Nanobody mutations against an RskA domain protein

The target is the anti-sigma K factor RskA C-terminal domain-containing protein from Sphingomonas sp.: MLVAALGTEKPVPAVFEPATGRLRLAGSPAVAAGRVAQLWVIGGDATPHALGLLGDGDNALVLTGVDAARLVAGATLAVSDEPPGGSPQSTPTGPVVATGALRAV

The starting nanobody, numbered sequentially along its chain, is: EVQLVESGGGLVQAGGSLRLSCVASGITIEDDLLAWYRQPPGNERDWVATIFQTNTRYADSVKGRFTVSRDNAKNTLYLQMNSLEPEDTATYYCWDQFKAIWGQGTLVTVSS

The predicted pose of the binder on its target:
Amino acid sequence: MLVAALGTEKPVPAVFEPATGRLRLAGSPAVAAGRVAQLWVIGGDATPHALGLLGDGDNALVLTGVDAARLVAGATLAVSDEPPGGSPQSTPTGPVVATGALRAV
Amino acid sequence: EVQLVESGGGLVQAGGSLRLSCVASGITIEDDLLAWYRQPPGNERDWVATIFQTNTRYADSVKGRFTVSRDNAKNTLYLQMNSLEPEDTATYYCWDQFKAIWGQGTLVTVSS
């Protein structure tokens, strides 16, 4: 199990189960009206890699392959504020509104 | 006022070195993903280097010659450029990925 707390004032807990690839968030960081929250992982390559878009409320993603392999202890989860449909580029185009480092538990 | 201000550009002969600085004011850059880009004359802005925490990544064209670093106490991002080539001539910009803010740029001209 890997866990992160996304943000500082009202953190969104995230739990990743490596054996199943399940990533669960208890909530979603807030973004501006008409925008979408997009989840990224940043690891040793210093490059944000998109994991998926977040909806309001709780979120569940199933990660496979290379995406799942990037979720290791010490990697950072980040959420950015993006246009509808997410970033049009391979990196965030809007500001990052929450981050949290993954830790083993 | 929030801004990133680059400095240290100038004219240098091929084989020379320059150190660029990007000083942030109105924001703290300590925890951010930071990058250098460059725009050669008449061309698009190209990625040069990125730093996040202790991890760095470089464009192939600058690997081994350029080093990105930062000093959190001075709220400053650096680019050390060695073994400069005429192809390195460009306006260099710093970018804060997390805040989505560009600097205004500093011109580097490398003469042969």

All structures and binding outcomes here are computed, not measured.

1. Problem: Compare the Q97M, A100V mutant with the starting design: which is predicted to bind more tightly? Solution: The mutant. In CDR3, Gln97 hydrogen-bonds to the backbone of target Pro92; Met97 gives up that bond but touches target Pro48 as well as Pro92. Val100, like alanine, rests on target Gly94 and Pro95. Nonpolar side chains plausibly suit these proline rings, though binder Gln53 and Asn55 also gain hydrogen bonds, to target Thr76 and Gly43. Both mutations are kept.

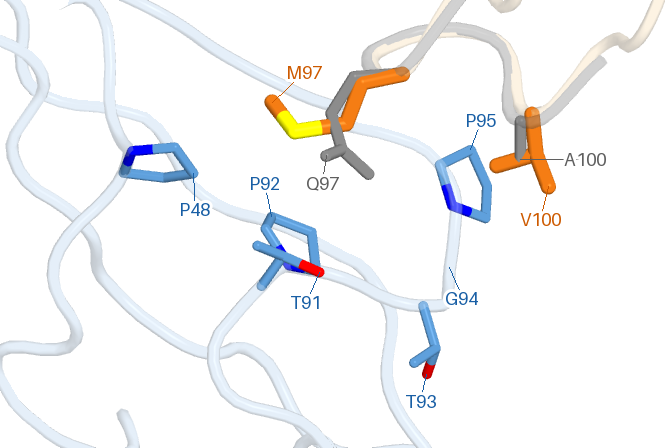
Q97M and A100V near target Pro48, Pro92, Gly94 and Pro95, with old side chains gray, new ones orange and target residues blue. Here and below, any dashes link polar atoms that lie close in one sampled model; the description keeps to bonds found in a majority of the models.

2. Problem: Is the E30D, F52Y mutant predicted to bind more tightly than the best design so far? Solution: No, far less tightly. Position 30 in CDR1 has no stable target contact with either acid. In CDR2, Tyr52 retains phenylalanine's contacts with target Ile42, Ala46 and Thr76 and adds a hydrogen bond to Thr76, while binder Gln53 loses its own. That exchange hardly explains so large a drop. Neither mutation is kept.

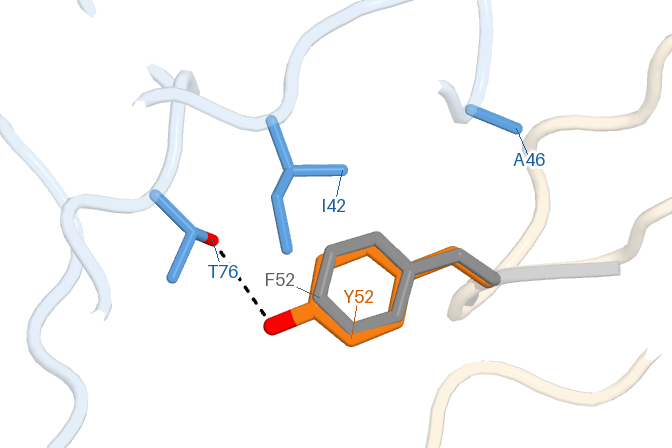
F52Y beside target Ile42, Ala46 and Thr76.

3. Problem: In short, what is the expected effect of N55S with V100A? Solution: They are expected to diminish binding. Asn55 in CDR2 bonds to the backbone of target Gly43 and touches Gly44 and Ala46; the shorter serine only bonds to Gly44. Ala100 still meets target Gly94 and Pro95, with less nonpolar surface. Either trimming could cost affinity, despite new contacts from binder Arg57 and Trp95. Both are dropped.

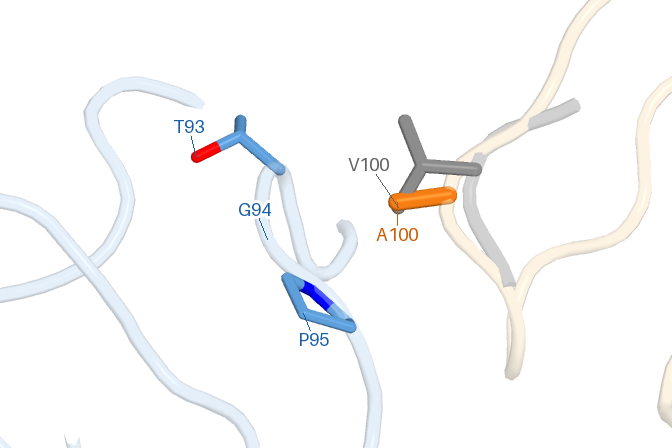
V100A beside target Thr93, Gly94 and Pro95.

4. Problem: Evaluate the effect of F52W on affinity. Solution: Predicted affinity falls sharply, and the mutant has no reliable placement on the target. Phe52 fits against target Ile42, Ala46 and Thr76, a site that may be too cramped for tryptophan's fused rings. Phenylalanine stays.

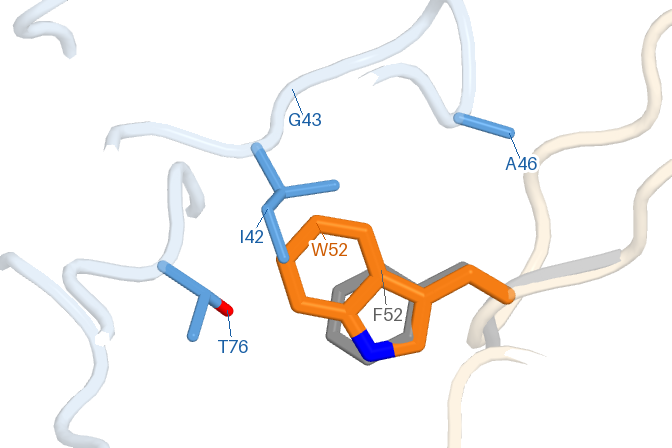
F52W, overlaid on the earlier pose, with target Ile42, Gly43, Ala46 and Thr76.

5. Problem: Rank the L33M, F52Y, N55Q mutant against the best design so far. Solution: The mutant is predicted to be far weaker. Met33 in CDR1 extends leucine's contact with target Ile42 to Ala46 and Pro48. Tyr52 bonds to target Thr76 but leaves Ala46, and binder Gln53 loses its Thr76 bond. Gln55 trades the backbone bond to target Gly43 for bonds to Gly44, Asp45 and Ala46. Longer, flexible side chains may be costly to hold in place, but the contacts identify no culprit. None is kept.

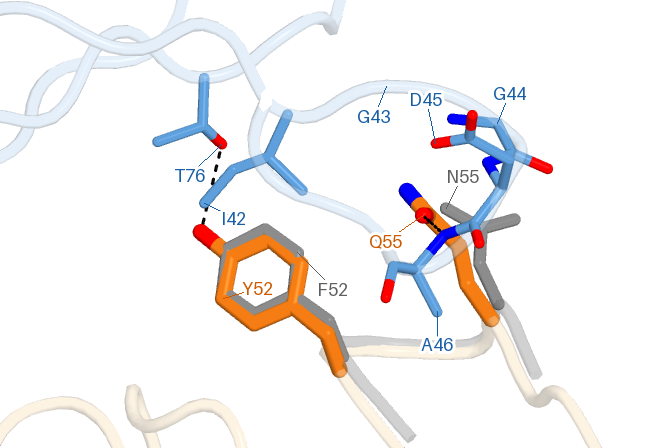
N55Q and F52Y with target Ile42, Gly43, Gly44, Asp45, Ala46 and Thr76.

6. Problem: Compare the E30D mutant with the best design so far: which should bind more tightly? Solution: The best design so far, by prediction. Neither Glu30 nor Asp30 holds a target contact, and binder Leu33 even gains one with target Pro48, so the contacts leave the loss unexplained. The shorter acid might alter the shape of CDR1. Glutamate stays.

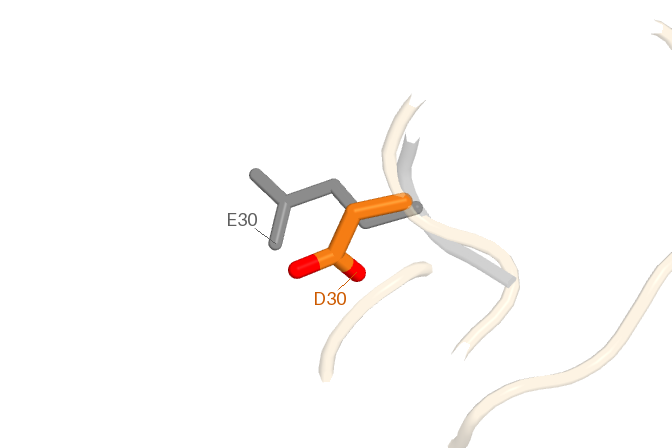
E30D, with no target residue near enough to draw.

7. Problem: Is the D31E, N55S, V100A mutant predicted to bind more tightly than the best design so far? Solution: No, less tightly. Position 31 in CDR1 makes no lasting target contact either way. Ser55 again swaps asparagine's contacts for a backbone bond to target Gly44, and Ala100 offers less surface to target Gly94 and Pro95. Binder Trp95 reaches target Thr91, but Gln53 loses its bond. The result echoes mutant 3, with no sign of rescue by Glu31. All are dropped.

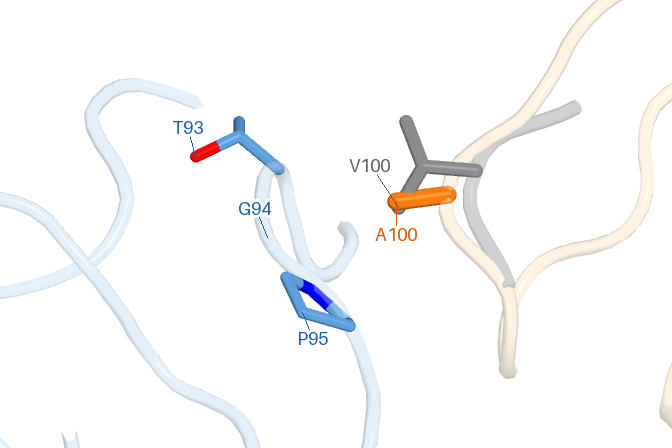
V100A next to target Thr93, Gly94 and Pro95.

8. Problem: Briefly, what is the expected effect of W95Y? Solution: It is expected to enhance binding. Trp95 in CDR3 has no consistent target contact, and tyrosine only grazes target Pro92. Around it, however, binder Leu33 gains target Pro48, binder Arg57 gains target Asp45, and binder Met97 gains target Thr91. The smaller ring may let its neighbors settle closer. Tyr95 is carried forward.

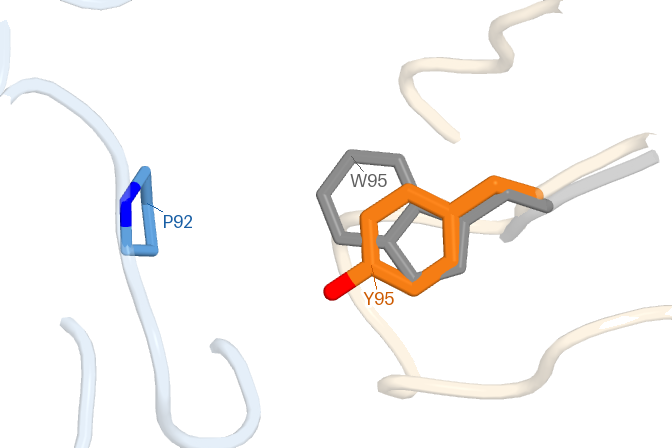
W95Y near target Pro92.

9. Problem: Evaluate the effect of E30D with F52Y now that Tyr95 is present. Solution: Predicted affinity decreases. Position 30 remains without target contacts, while Tyr52 keeps phenylalanine's contacts with target Ile42, Ala46 and Thr76 and adds the Thr76 hydrogen bond. Since E30D alone was unfavorable in mutant 6, the loss need not come from tyrosine. Neither is kept.

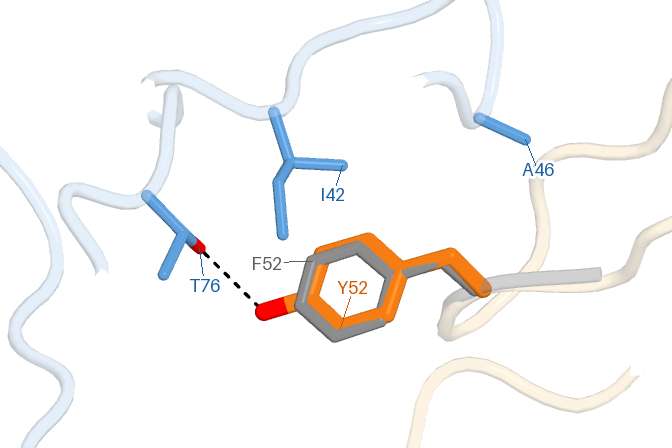
F52Y against target Ile42, Ala46 and Thr76.

10. Problem: Rank the L34V, T50P, F52Y mutant against the best design so far. Solution: The mutant appears stronger in the prediction. Position 34 in CDR1 has no regular target contact before or after. Pro50 in CDR2 touches target Ala46 as threonine did, with a nonpolar ring that may suit alanine's methyl group and stiffen the backbone. Tyr52 preserves the aromatic contacts and bonds to target Thr76. The credit cannot be divided, and all three are carried forward.

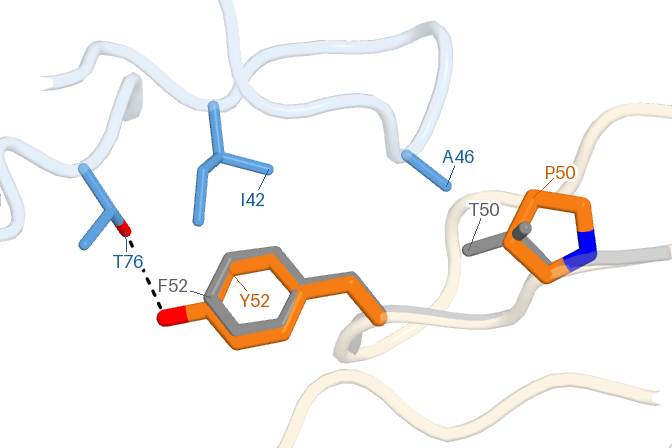
F52Y and T50P with target Ile42, Ala46 and Thr76.

11. Problem: Compare the R57P mutant with the best design so far: which is predicted to bind more tightly? Solution: The best design so far, by a wide margin; the mutant finds no dependable pose. Arg57 in CDR2 lies against the negatively charged target Asp45 and hydrogen-bonds to target Thr47. Proline lacks its reach, charge and hydrogen-bond donors, and may also distort the backbone. Arginine stays.

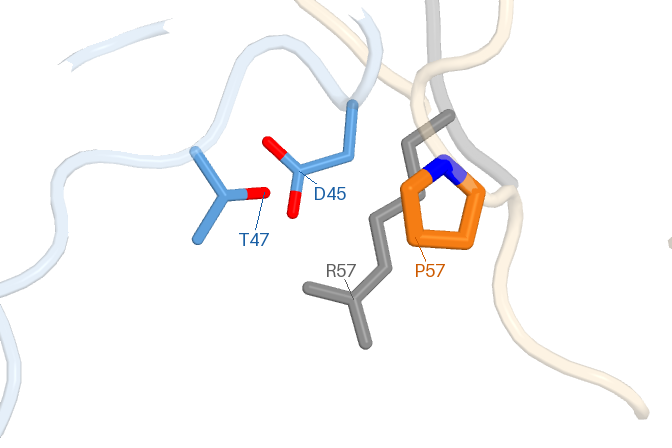
R57P, overlaid on the earlier pose, with target Asp45 and Thr47.

12. Problem: Is the L33F mutant predicted to bind more tightly than the best design so far? Solution: No, far less tightly, and its position on the target is uncertain. Leu33 nestles against target Ile42 and Pro48. Phenylalanine is also hydrophobic, but its broad, rigid ring probably fits this space poorly. Leucine stays.

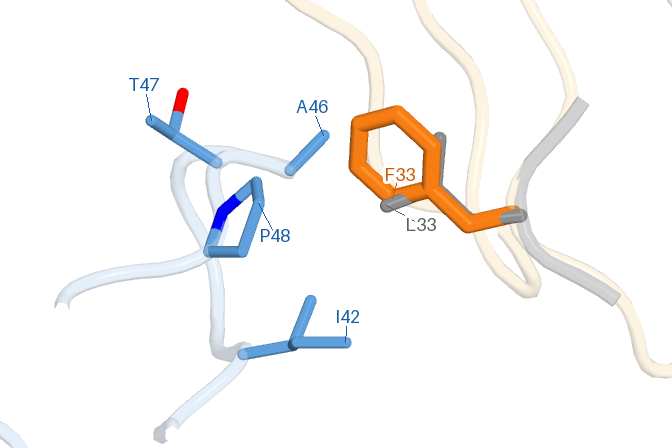
L33F with target Ile42, Ala46, Thr47 and Pro48.

13. Problem: What is the expected effect of I51R, N55T and Y95H together? Solution: They are expected to diminish binding greatly. Arg51 in CDR2 only brushes target Ala46, as isoleucine did, but puts a charge in a typically nonpolar position. Thr55 still touches target Gly44 yet loses the Gly43 backbone bond. His95 loses the faint contact with target Pro92, and binder Pro50 leaves target Ala46. Any of these could contribute, and none of the mutations is kept.

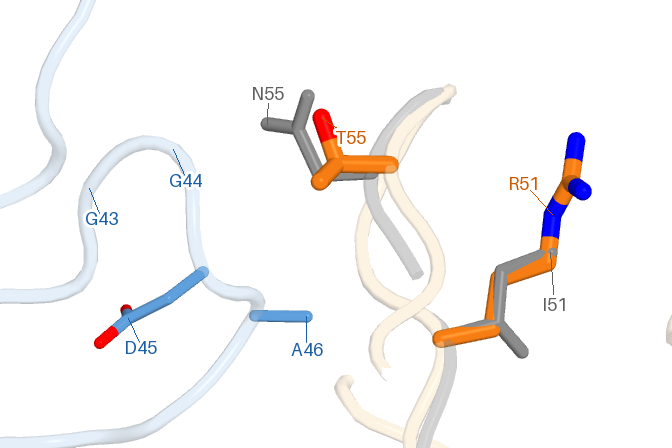
N55T and I51R near target Gly43, Gly44, Asp45 and Ala46.

14. Problem: Evaluate the effect of I51M, R57F and Y95L on affinity. Solution: Predicted affinity drops steeply, and the nanobody adopts a different pose. Phe57 lies on target Val15, Arg24 and Ala26, far in sequence from arginine's partners Asp45 and Thr47. Met51 loses the light touch on target Ala46, and Leu95 grazes target Val105 instead of Pro92. Losing arginine's polar anchor is a plausible cause, though it is not isolated here. All are dropped.

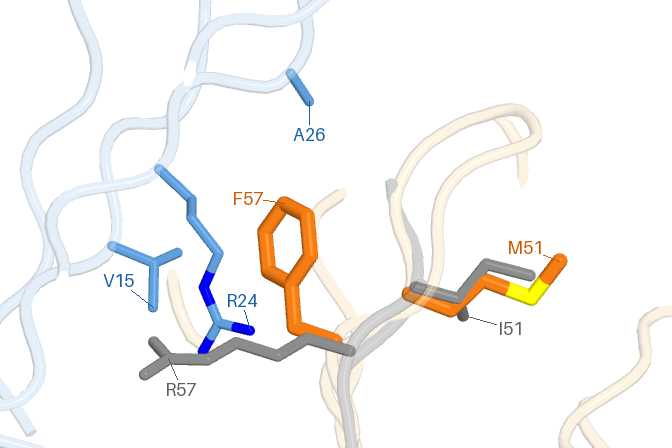
R57F and I51M, with the old binder overlaid on the new pose, near target Val15, Arg24 and Ala26.

15. Problem: Rank the M97Q mutant against the best design so far. Solution: The mutant is predicted to be weaker. Glutamine regains the backbone hydrogen bond to target Pro92 and still touches that residue, but loses methionine's contacts with target Pro48 and Thr91. This single reversal suggests that nonpolar contact bridging the two target loops is worth more than the bond. Methionine stays.

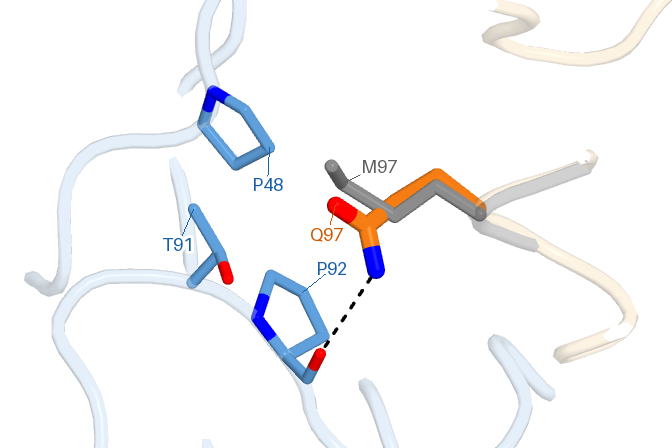
M97Q with target Pro48, Thr91 and Pro92.

16. Problem: Compare the V100S mutant with the best design so far: which is predicted to bind more tightly? Solution: The best design so far. Serine adds a hydrogen bond to the backbone of target Thr93 and keeps touching Pro95, but loses Gly94. As at position 97, a polar bond that must compete with water seems a poor substitute for nonpolar coverage. Valine stays.

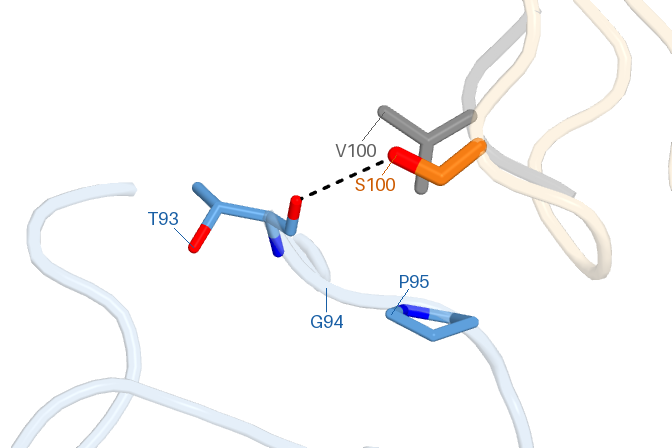
V100S with target Thr93, Gly94 and Pro95.

17. Problem: Is the N55G, T56S, Y95W mutant predicted to bind more tightly than the best design so far? Solution: No, far less tightly, and no trustworthy pose emerges. Gly55 removes the side chain that meets target Gly43 and Gly44, while Ser56 trims a CDR2 residue that skims target Gly44, Asp45 and Ala46. Trp95 undoes the gain near target Pro92 from mutant 8. A looser CDR2 and a bulkier CDR3 may both matter. None is kept.

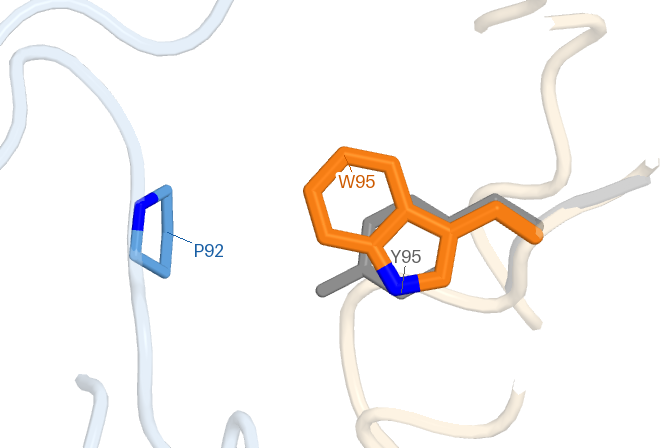
Y95W, overlaid on the earlier pose, near target Pro92.

18. Problem: Put briefly, what is the expected effect of P50I, M97Q and V100L together? Solution: They are expected to diminish binding severely, with no credible pose. Ile50 replaces the compact ring against target Ala46, Gln97 removes the methionine spanning target Pro48, Thr91 and Pro92, and Leu100 adds bulk over target Gly94 and Pro95. M97Q alone caused a smaller loss, so crowding at 50 or 100 may add to it. All are dropped.

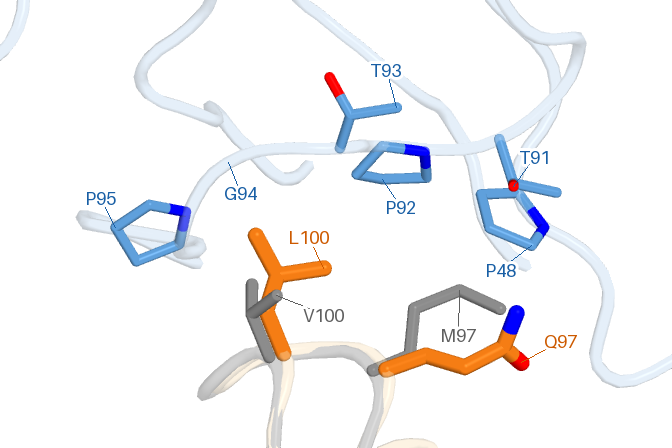
M97Q and V100L, overlaid on the earlier pose, with target Pro48, Thr91, Pro92, Gly94 and Pro95.

The best design overall is mutant 10, which carries L34V, T50P, F52Y, W95Y, Q97M and A100V. It has a confidently modelled interface and is predicted to bind far better than the start: EVQLVESGGGLVQAGGSLRLSCVASGITIEDDLVAWYRQPPGNERDWVAPIYQTNTRYADSVKGRFTVSRDNAKNTLYLQMNSLEPEDTATYYCYDMFKVIWGQGTLVTVSS

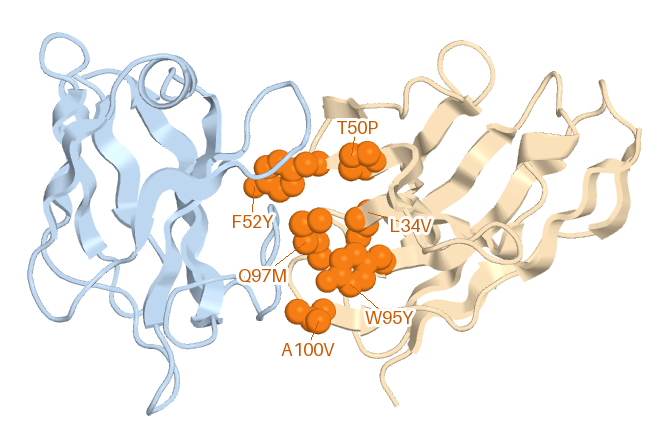
The final complex, with the target pale blue, the binder pale orange and side chains that differ from the start as orange spheres.

The predictions favor a binder that covers the target's proline-rich loops and Ile42 with closely fitted nonpolar side chains. These are Leu33 on target Ile42 and Pro48, Met97 across target Pro48, Thr91 and Pro92, and Val100 on target Gly94 and Pro95. Binder Phe98, never varied, contacts target Ile42, Val96 and Thr99 and forms a backbone hydrogen bond with Val96. Behind them, tyrosine is preferred to tryptophan at binder position 95.

In CDR2, the predictions favor a single aromatic ring at 52 against target Ile42, Ala46 and Thr76, although tyrosine comes out ahead only alongside Val34 and Pro50, the latter resting on target Ala46. The target's Gly43 to Thr47 stretch appears to want polar partners: Asn55 for the Gly43 backbone, and the long, positive Arg57 for Asp45 and Thr47.

The predictions argue against larger rings at binder positions 33 and 52, proline at 57, shortening Glu30, and trading nonpolar contact for a hydrogen bond at 97 or 100. Every mutant that replaces Asn55 also fares worse, though always with other mutations present.